Biochemist: The target is a Nudix hydrolase domain-containing protein from the Patescibacteria group: MSKFQKIESIGIVLLNAQNKVLVVFKKMTRVWEYPQGTREVNEDPLETLKREVAEETNIKNFRLVKDFCKKTYYRFSRDKELFDKTVTYFLGMTNEEVKLSEEHEQYRWCSFEEANRLFRHENHKKVLEAVVKRLGQPLIYLD

The starting nanobody, numbered sequentially along its chain, is: DVQLQASGGGSVQAGGSLRLSCVASQNIDDLVYMGWYRQVPGSQRERVALILNGAIMYAGSVEGRFTISRDNAKNSIYLQMNNLKPEDSAVYYCRAYKGRPYWGQGTQVTVSS

Here is the predicted structure of the unmutated complex.
């Protein structure tokens, strides 16, 4: 019986003051994605989000939007091993500038339509759709 | 600012169940997250289960056995602990985050062979 190794990651849909979505282009996989990363041992999810966002983009401060999370799920194989990956996405706002890490070639602040065109994975598009729906309601921030 | 009161600990035999409760002094809808941590003497506190924006996250060692839940009307979260093992013995702490973390006093859980 094949066993899938679990990977649990946390990501964020990050918006700026002009309601543009931050997308990053990852060198290794050559796809556009949201900032995301894997939890370190004993790290709570807020600490993971802050660390990953800062490492990937040099953004240190952002505010989480209340009442939004979207889980995505997909399977893949690598080096003859099977993986089940779950990414839990939150929604946040920032006014800070981006400075990319070395693992990403590019970033873009996109309109929702532009982000949808850039994403190749249906999971990223489903997350974007969930964000658009959430933005139809008043924003309350977790501080 | 945020006061947390945990209860429900006790002694049980392996395979038994316990239910922990934590009551917050503020509306839990206003907290960034709430969760349960545990600590064995000589070790750091470790996360057991957490709710953030409706996302529930468990430590791998308790997944499938423990269930975290919340009741907004009672400003409470709960931890249903089933199929308890001796390695689950610890002081269990409730934690909430609002600008900074807040901790409750611990409640002892002891699981005997």
């Amino acid at each position: 019986m094949s066993k899938f190794q679990k990977i649990e990651s946390i990501g964020i849909v990050l918006l700026n003051a002009q309601n543009k979505v931050l997308v990053v282009f990852k060198k290794m996989t050559r796809v556009w994605e949201y900032p995301q990363g894997t939890r370190e041992v004993n790290e709570d999810p807020l600490e993971t989000l802050k660390r990953e966002v800062a490492e990937e983009t040099n953004i240190k401060n952002f505010r989480l939007v209340k009442d939004f999370c979207k889980k995505t799920y997909y399977r893949f194989s690598r080096d003859k091993e099977l993986f089940d990956k779950t990414v839990t996405y939150f929604l946040g706002m920032t006014n800070e500038e981006v400075k990319l890490s070395e693992e990403h070639e590019q970033y873009r602040w996109c309109s929702f339509e532009e982000a949808n065109r850039l994403f190749r994975h249906e999971n990223h598009k489903k997350v974007l759709e969930a964000v658009v729906k959430r933005l139809g309601q008043p924003l309350i921030y977790l501080d | 600012d945020v006061q947390l009161q945990a209860s429900g600990g006790g002694s049980v035999q392996a395979g038994g169940s316990l239910r922990l409760s934590c009551v917050a002094s503020q509306n839990i809808d206003d907290l960034v997250y709430m969760g349960w941590y545990r600590q064995v003497p000589g070790s750091q506190r470790e996360r057991v289960a957490l709710i953030l924006n409706g996302a529930i996250m468990y430590a791998g060692s308790v997944e499938g056995r423990f269930t975290i839940s919340r009741d907004n009307a009672k400003n409470s979260i709960y931890l249903q602990m089933n199929n308890l093992k001796p390695e689950d013995s610890a002081v269990y702490y409730c934690r909430a985050y609002k600008g900074r973390p807040y901790w409750g006093q611990g409640t002892q859980v002891t699981v005997s062979s």

Structural biologist: All structures and binding effects here are computed, and none has been checked by experiment.

Biochemist: What does Y97A do in the nanobody's CDR3?

Structural biologist: Tyr97 rests against the target's Leu46. Predicted affinity falls with alanine, so the starting design remains the incumbent, our best so far. The mutant has no reliable placement, but losing the ring plausibly uncovers a hydrophobic spot on the target's helix.

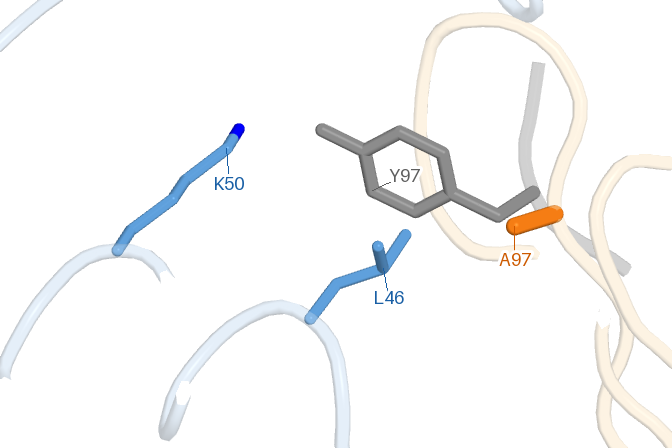
Y97A is shown near target Leu46 and Lys50, with the old side chain gray, the new one orange and target residues blue. These views use one predicted model apiece and draw its polar contacts as dashes; the text goes by what most predictions agree on, which may be fewer bonds.

Biochemist: What about Y33N in CDR1 together with L50F in CDR2?

Structural biologist: Tyr33 lies against the target's Asp44 and hydrogen-bonds to it, while Leu50 touches target Pro45. The pair scores far below the incumbent, and its binding geometry is uncertain. Asparagine may be too short to reach, or phenylalanine too bulky to fit; their effects cannot be separated.

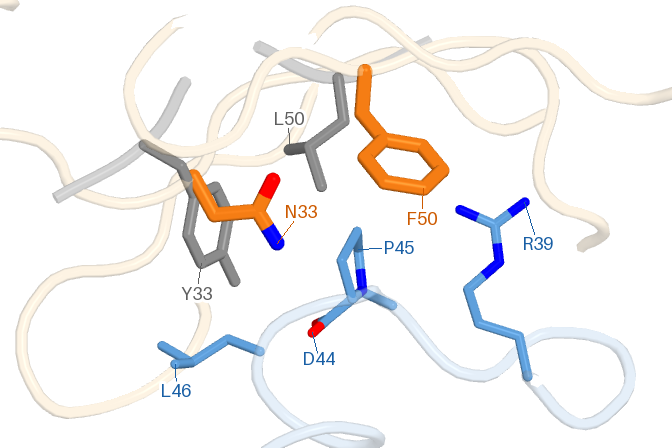
Y33N and L50F are shown with target Arg39, Asp44, Pro45 and Leu46.

Biochemist: And M57F in CDR2 with K98Y in CDR3?

Structural biologist: Met57 contacts the target's Ile10 and Pro45, whereas Lys98 has no consistent partner. Predicted affinity rises sharply, and this mutant becomes the incumbent, carrying both substitutions forward. Phe57 keeps methionine's contacts and adds Thr88 and Phe90 on a target strand, while Tyr98 only grazes target Asp143. Elsewhere, the binder's Leu52 gains contact with target Leu46, its Asn53 meets target Leu142, and its Tyr97 hydrogen-bonds to target Lys50. The Phe57 ring may cover its largely nonpolar patch better, though this mutant alone cannot assign the credit.

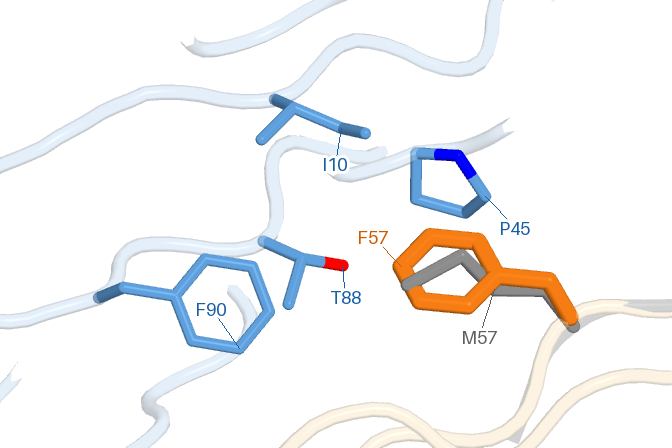
M57F is shown with target Ile10, Pro45, Thr88 and Phe90.

Biochemist: How does A55I in CDR2 fare?

Structural biologist: Ala55 sits against the target's Cys69 and Phe90. The predicted effect is strongly negative. No dependable pose emerges, but a branched side chain may need more room than this site offers, however well its hydrophobicity suits the neighbors.

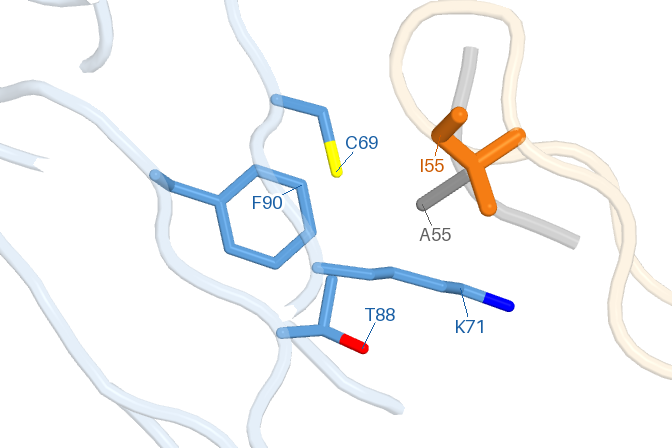
A55I is shown with target Cys69, Lys71, Thr88 and Phe90.

Biochemist: What about A55Y at the same position?

Structural biologist: Tyrosine replaces the methyl group facing target Cys69 and Phe90, and predicted affinity falls steeply. Its contacts are unresolved. An aromatic ring could in principle pair with Phe90, but crowding seems more likely.

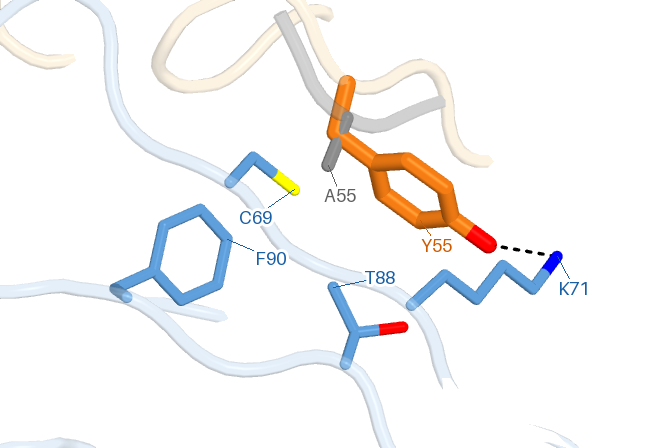
A55Y appears beside target Cys69, Lys71, Thr88 and Phe90.

Biochemist: What happens with V32F in CDR1?

Structural biologist: In the incumbent, Val32 touches the target's Leu46 and Leu142. This mutant scores far below it. Phe32 retains only Leu142, and the binder's Tyr97 loses both its contact with target Leu46 and its hydrogen bond to target Lys50. The larger side chain may shift the neighboring binder loops away from that helix.

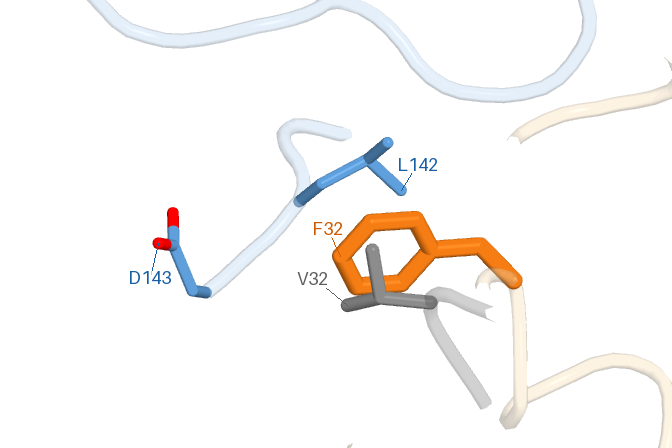
V32F is shown near target Leu142 and Asp143, with the old binder laid onto the new pose.

Biochemist: And G54Y in CDR2?

Structural biologist: Gly54 just brushes the target's Cys69. Predicted affinity falls a long way, even though Tyr54 gains contact with target Asp67. The contacts do not explain this loss. Glycine permits backbone angles that other residues resist, which this loop may need.

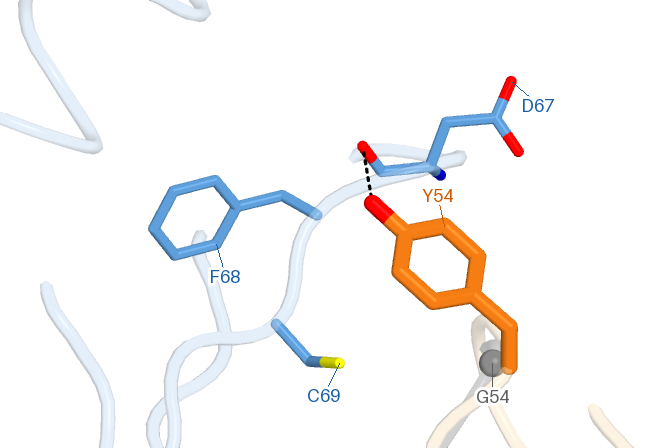
G54Y is shown with target Asp67, Phe68 and Cys69.

Biochemist: What does V32R do?

Structural biologist: It replaces the valine touching target Leu46 and Leu142, with a strongly negative predicted effect. The complex cannot be modeled with confidence. A charge would be costly to bury among leucines, but since phenylalanine also does poorly, size may be the shared problem.

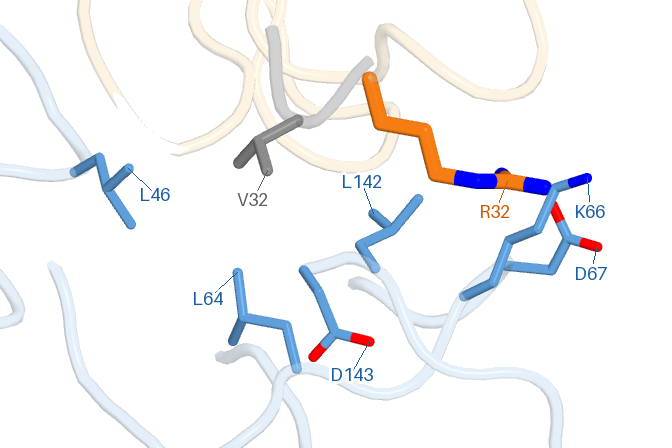
V32R is laid onto the earlier design's pose, near target residues including Leu46, Leu64, Lys66 and Leu142.

Biochemist: How about N53T in CDR2?

Structural biologist: Asn53 hydrogen-bonds to the target backbone at Val65, Asp67 and Phe68, and also contacts the target's Lys66, Phe90 and Leu142. The mutant scores far below the incumbent and has no trustworthy pose. Threonine is polar too, but its short, branched side chain probably cannot reproduce the network of an amide, which donates and accepts hydrogen bonds at separate atoms.

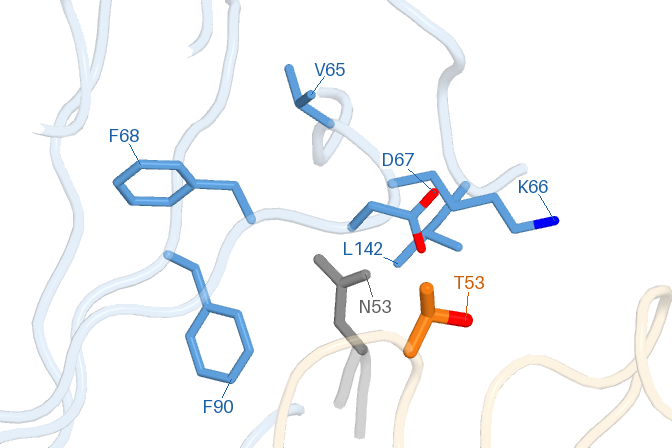
N53T is shown with target Val65, Lys66, Asp67, Phe68, Phe90 and Leu142.

Biochemist: What comes of F57L?

Structural biologist: Phe57 spans the target's Ile10, Pro45, Thr88 and Phe90. With leucine, predicted affinity falls sharply. Leu57 keeps only Pro45, and the binder's Leu52 loses target Pro45 and Leu46, although its framework Gln44 picks up target Asn42. Because Tyr98 is still present, this shows that the ring matters in its own right, probably by covering a breadth of surface that leucine cannot.

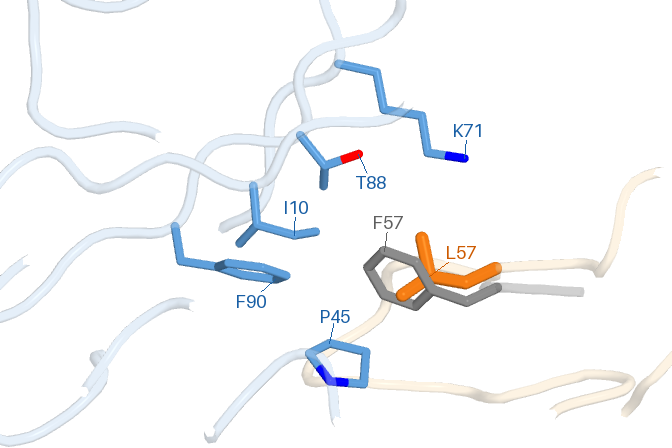
F57L is shown with target Ile10, Pro45, Lys71, Thr88 and Phe90.

Biochemist: And Y33Q combined with L52I in CDR2?

Structural biologist: Tyr33 hydrogen-bonds to target Asp44 and leans on both it and Leu46; Leu52 contacts target Pro45, Leu46 and Phe90. The predicted effect is large and negative. Ile52 keeps the same partners, but Gln33 hardly reaches its own. The binder's Tyr37 gains a hydrogen bond to Asp44, while its Tyr97 loses target Leu46 and Lys50, and its Gly99 loses a backbone hydrogen bond with target Asp143. Removing the tyrosine ring is a plausible cause, though neither substitution is tested alone.

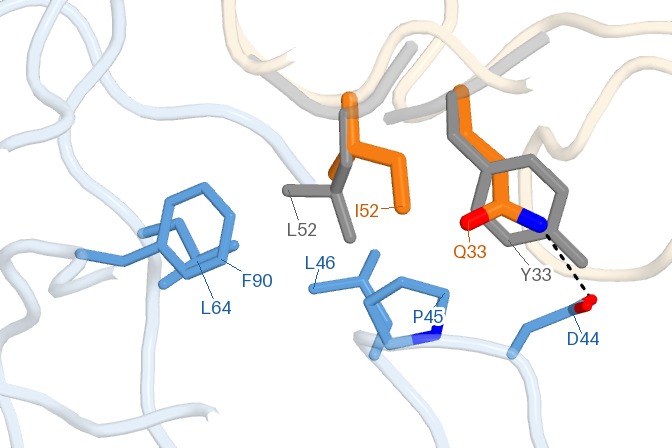
Y33Q and L52I are shown with target Asp44, Pro45, Leu46, Leu64 and Phe90.

Biochemist: How does A55Q compare?

Structural biologist: Glutamine takes alanine's place against target Cys69 and Phe90, and the mutant scores far below the incumbent. Its placement is uncertain. Branched, aromatic and flexible polar replacements all lose here, which suggests that space is the constraint.

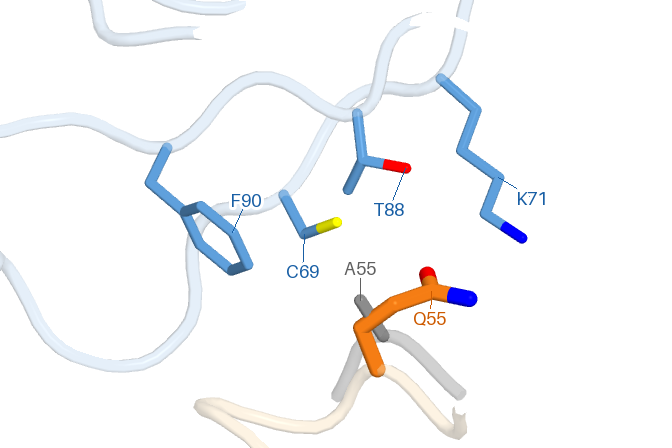
A55Q is drawn with target Cys69, Lys71, Thr88 and Phe90.

Biochemist: What about L31I in CDR1?

Structural biologist: Leu31 makes only glancing contact with the target's Leu142. Predicted affinity falls steeply. Ile31 touches that residue just as lightly, so the contacts offer no explanation. Branching nearer the backbone might alter the loop's shape.

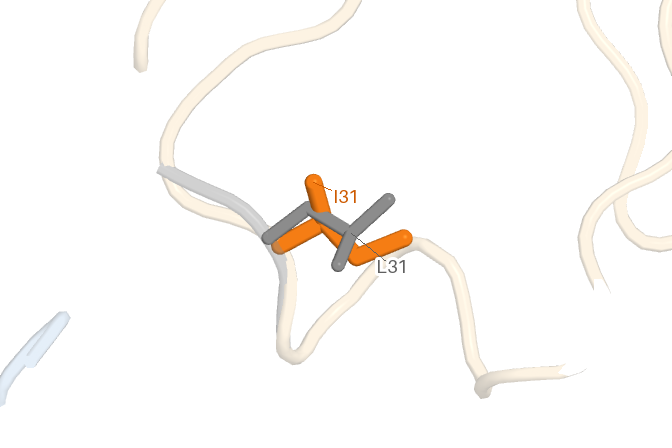
L31I is shown with no target residue close enough to be drawn.

Biochemist: What does L52F do?

Structural biologist: Leu52 lies against the target's Pro45, Leu46 and Phe90. Predicted affinity rises, making this mutant the incumbent. Phe52 keeps those partners and also reaches target Leu64, so it probably fills the hydrophobic hollow more completely. That apparently outweighs the contacts lost between binder Val32 and target Leu142 and between binder Asn53 and target Lys66, along with the hydrogen bond from binder Tyr97 to target Lys50.

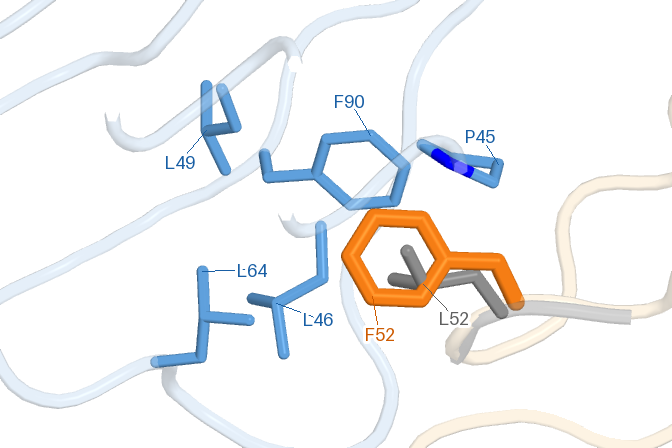
L52F is shown with target Pro45, Leu46, Leu49, Leu64 and Phe90.

Biochemist: And F52R?

Structural biologist: Phe52 nestles among target Pro45, Leu46, Leu64 and Phe90. The predicted effect of arginine is strongly negative, and no convincing pose results. It would presumably bury a charge among nonpolar side chains that cannot compensate for it.

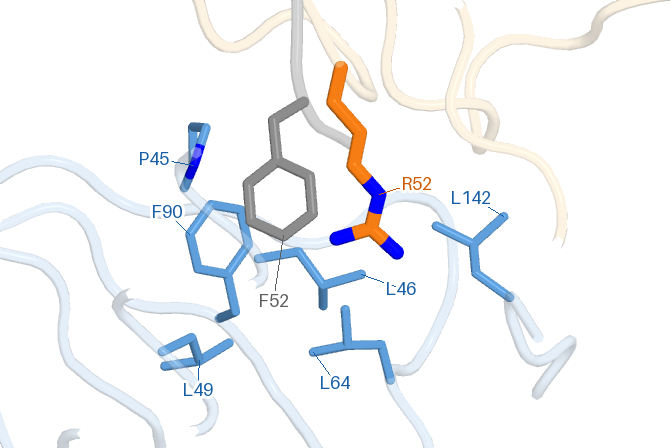
F52R is laid onto the earlier design's pose, with target Pro45, Leu46, Leu49, Leu64, Phe90 and Leu142.

Biochemist: Which design is best overall?

Structural biologist: The one carrying L52F, M57F and K98Y, whose predicted affinity is far above the starting design's and whose interface is modeled with confidence: DVQLQASGGGSVQAGGSLRLSCVASQNIDDLVYMGWYRQVPGSQRERVALIFNGAIFYAGSVEGRFTISRDNAKNSIYLQMNNLKPEDSAVYYCRAYYGRPYWGQGTQVTVSS

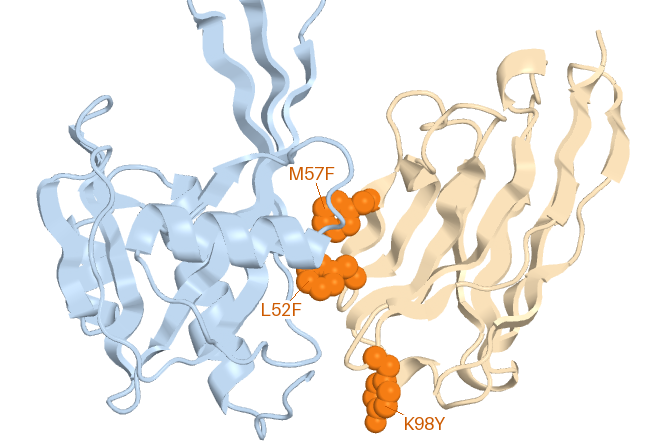
The whole final complex is shown with the target pale blue, the binder pale orange and the side chains that differ from the start as orange spheres.

Biochemist: So what does this target want from a binder?

Structural biologist: The predictions favor a CDR2 with phenylalanine at positions 52 and 57, covering the target's hydrophobic surface around Ile10, Pro45, Leu46, Leu64 and Phe90. Between those rings they favor Asn53, for hydrogen bonds to the target backbone, and the small residues Gly54 and Ala55.

Around that core, they favor keeping the binder's Leu31 and Val32, and its Tyr97 against target Leu46. Binder Tyr33 also looks useful at target Asp44, although it is only ever changed alongside another residue. The final model has salt bridges from binder Asp29, Arg47 and Arg95 to target Lys66, Glu8 and Asp44, respectively, but no mutant tests them, and the contribution of binder Tyr98 is unknown.

The predictions argue against bulk at binder positions 32, 54 and 55, arginine at 32 or 52, and even the seemingly mild substitutions L31I, N53T and F57L.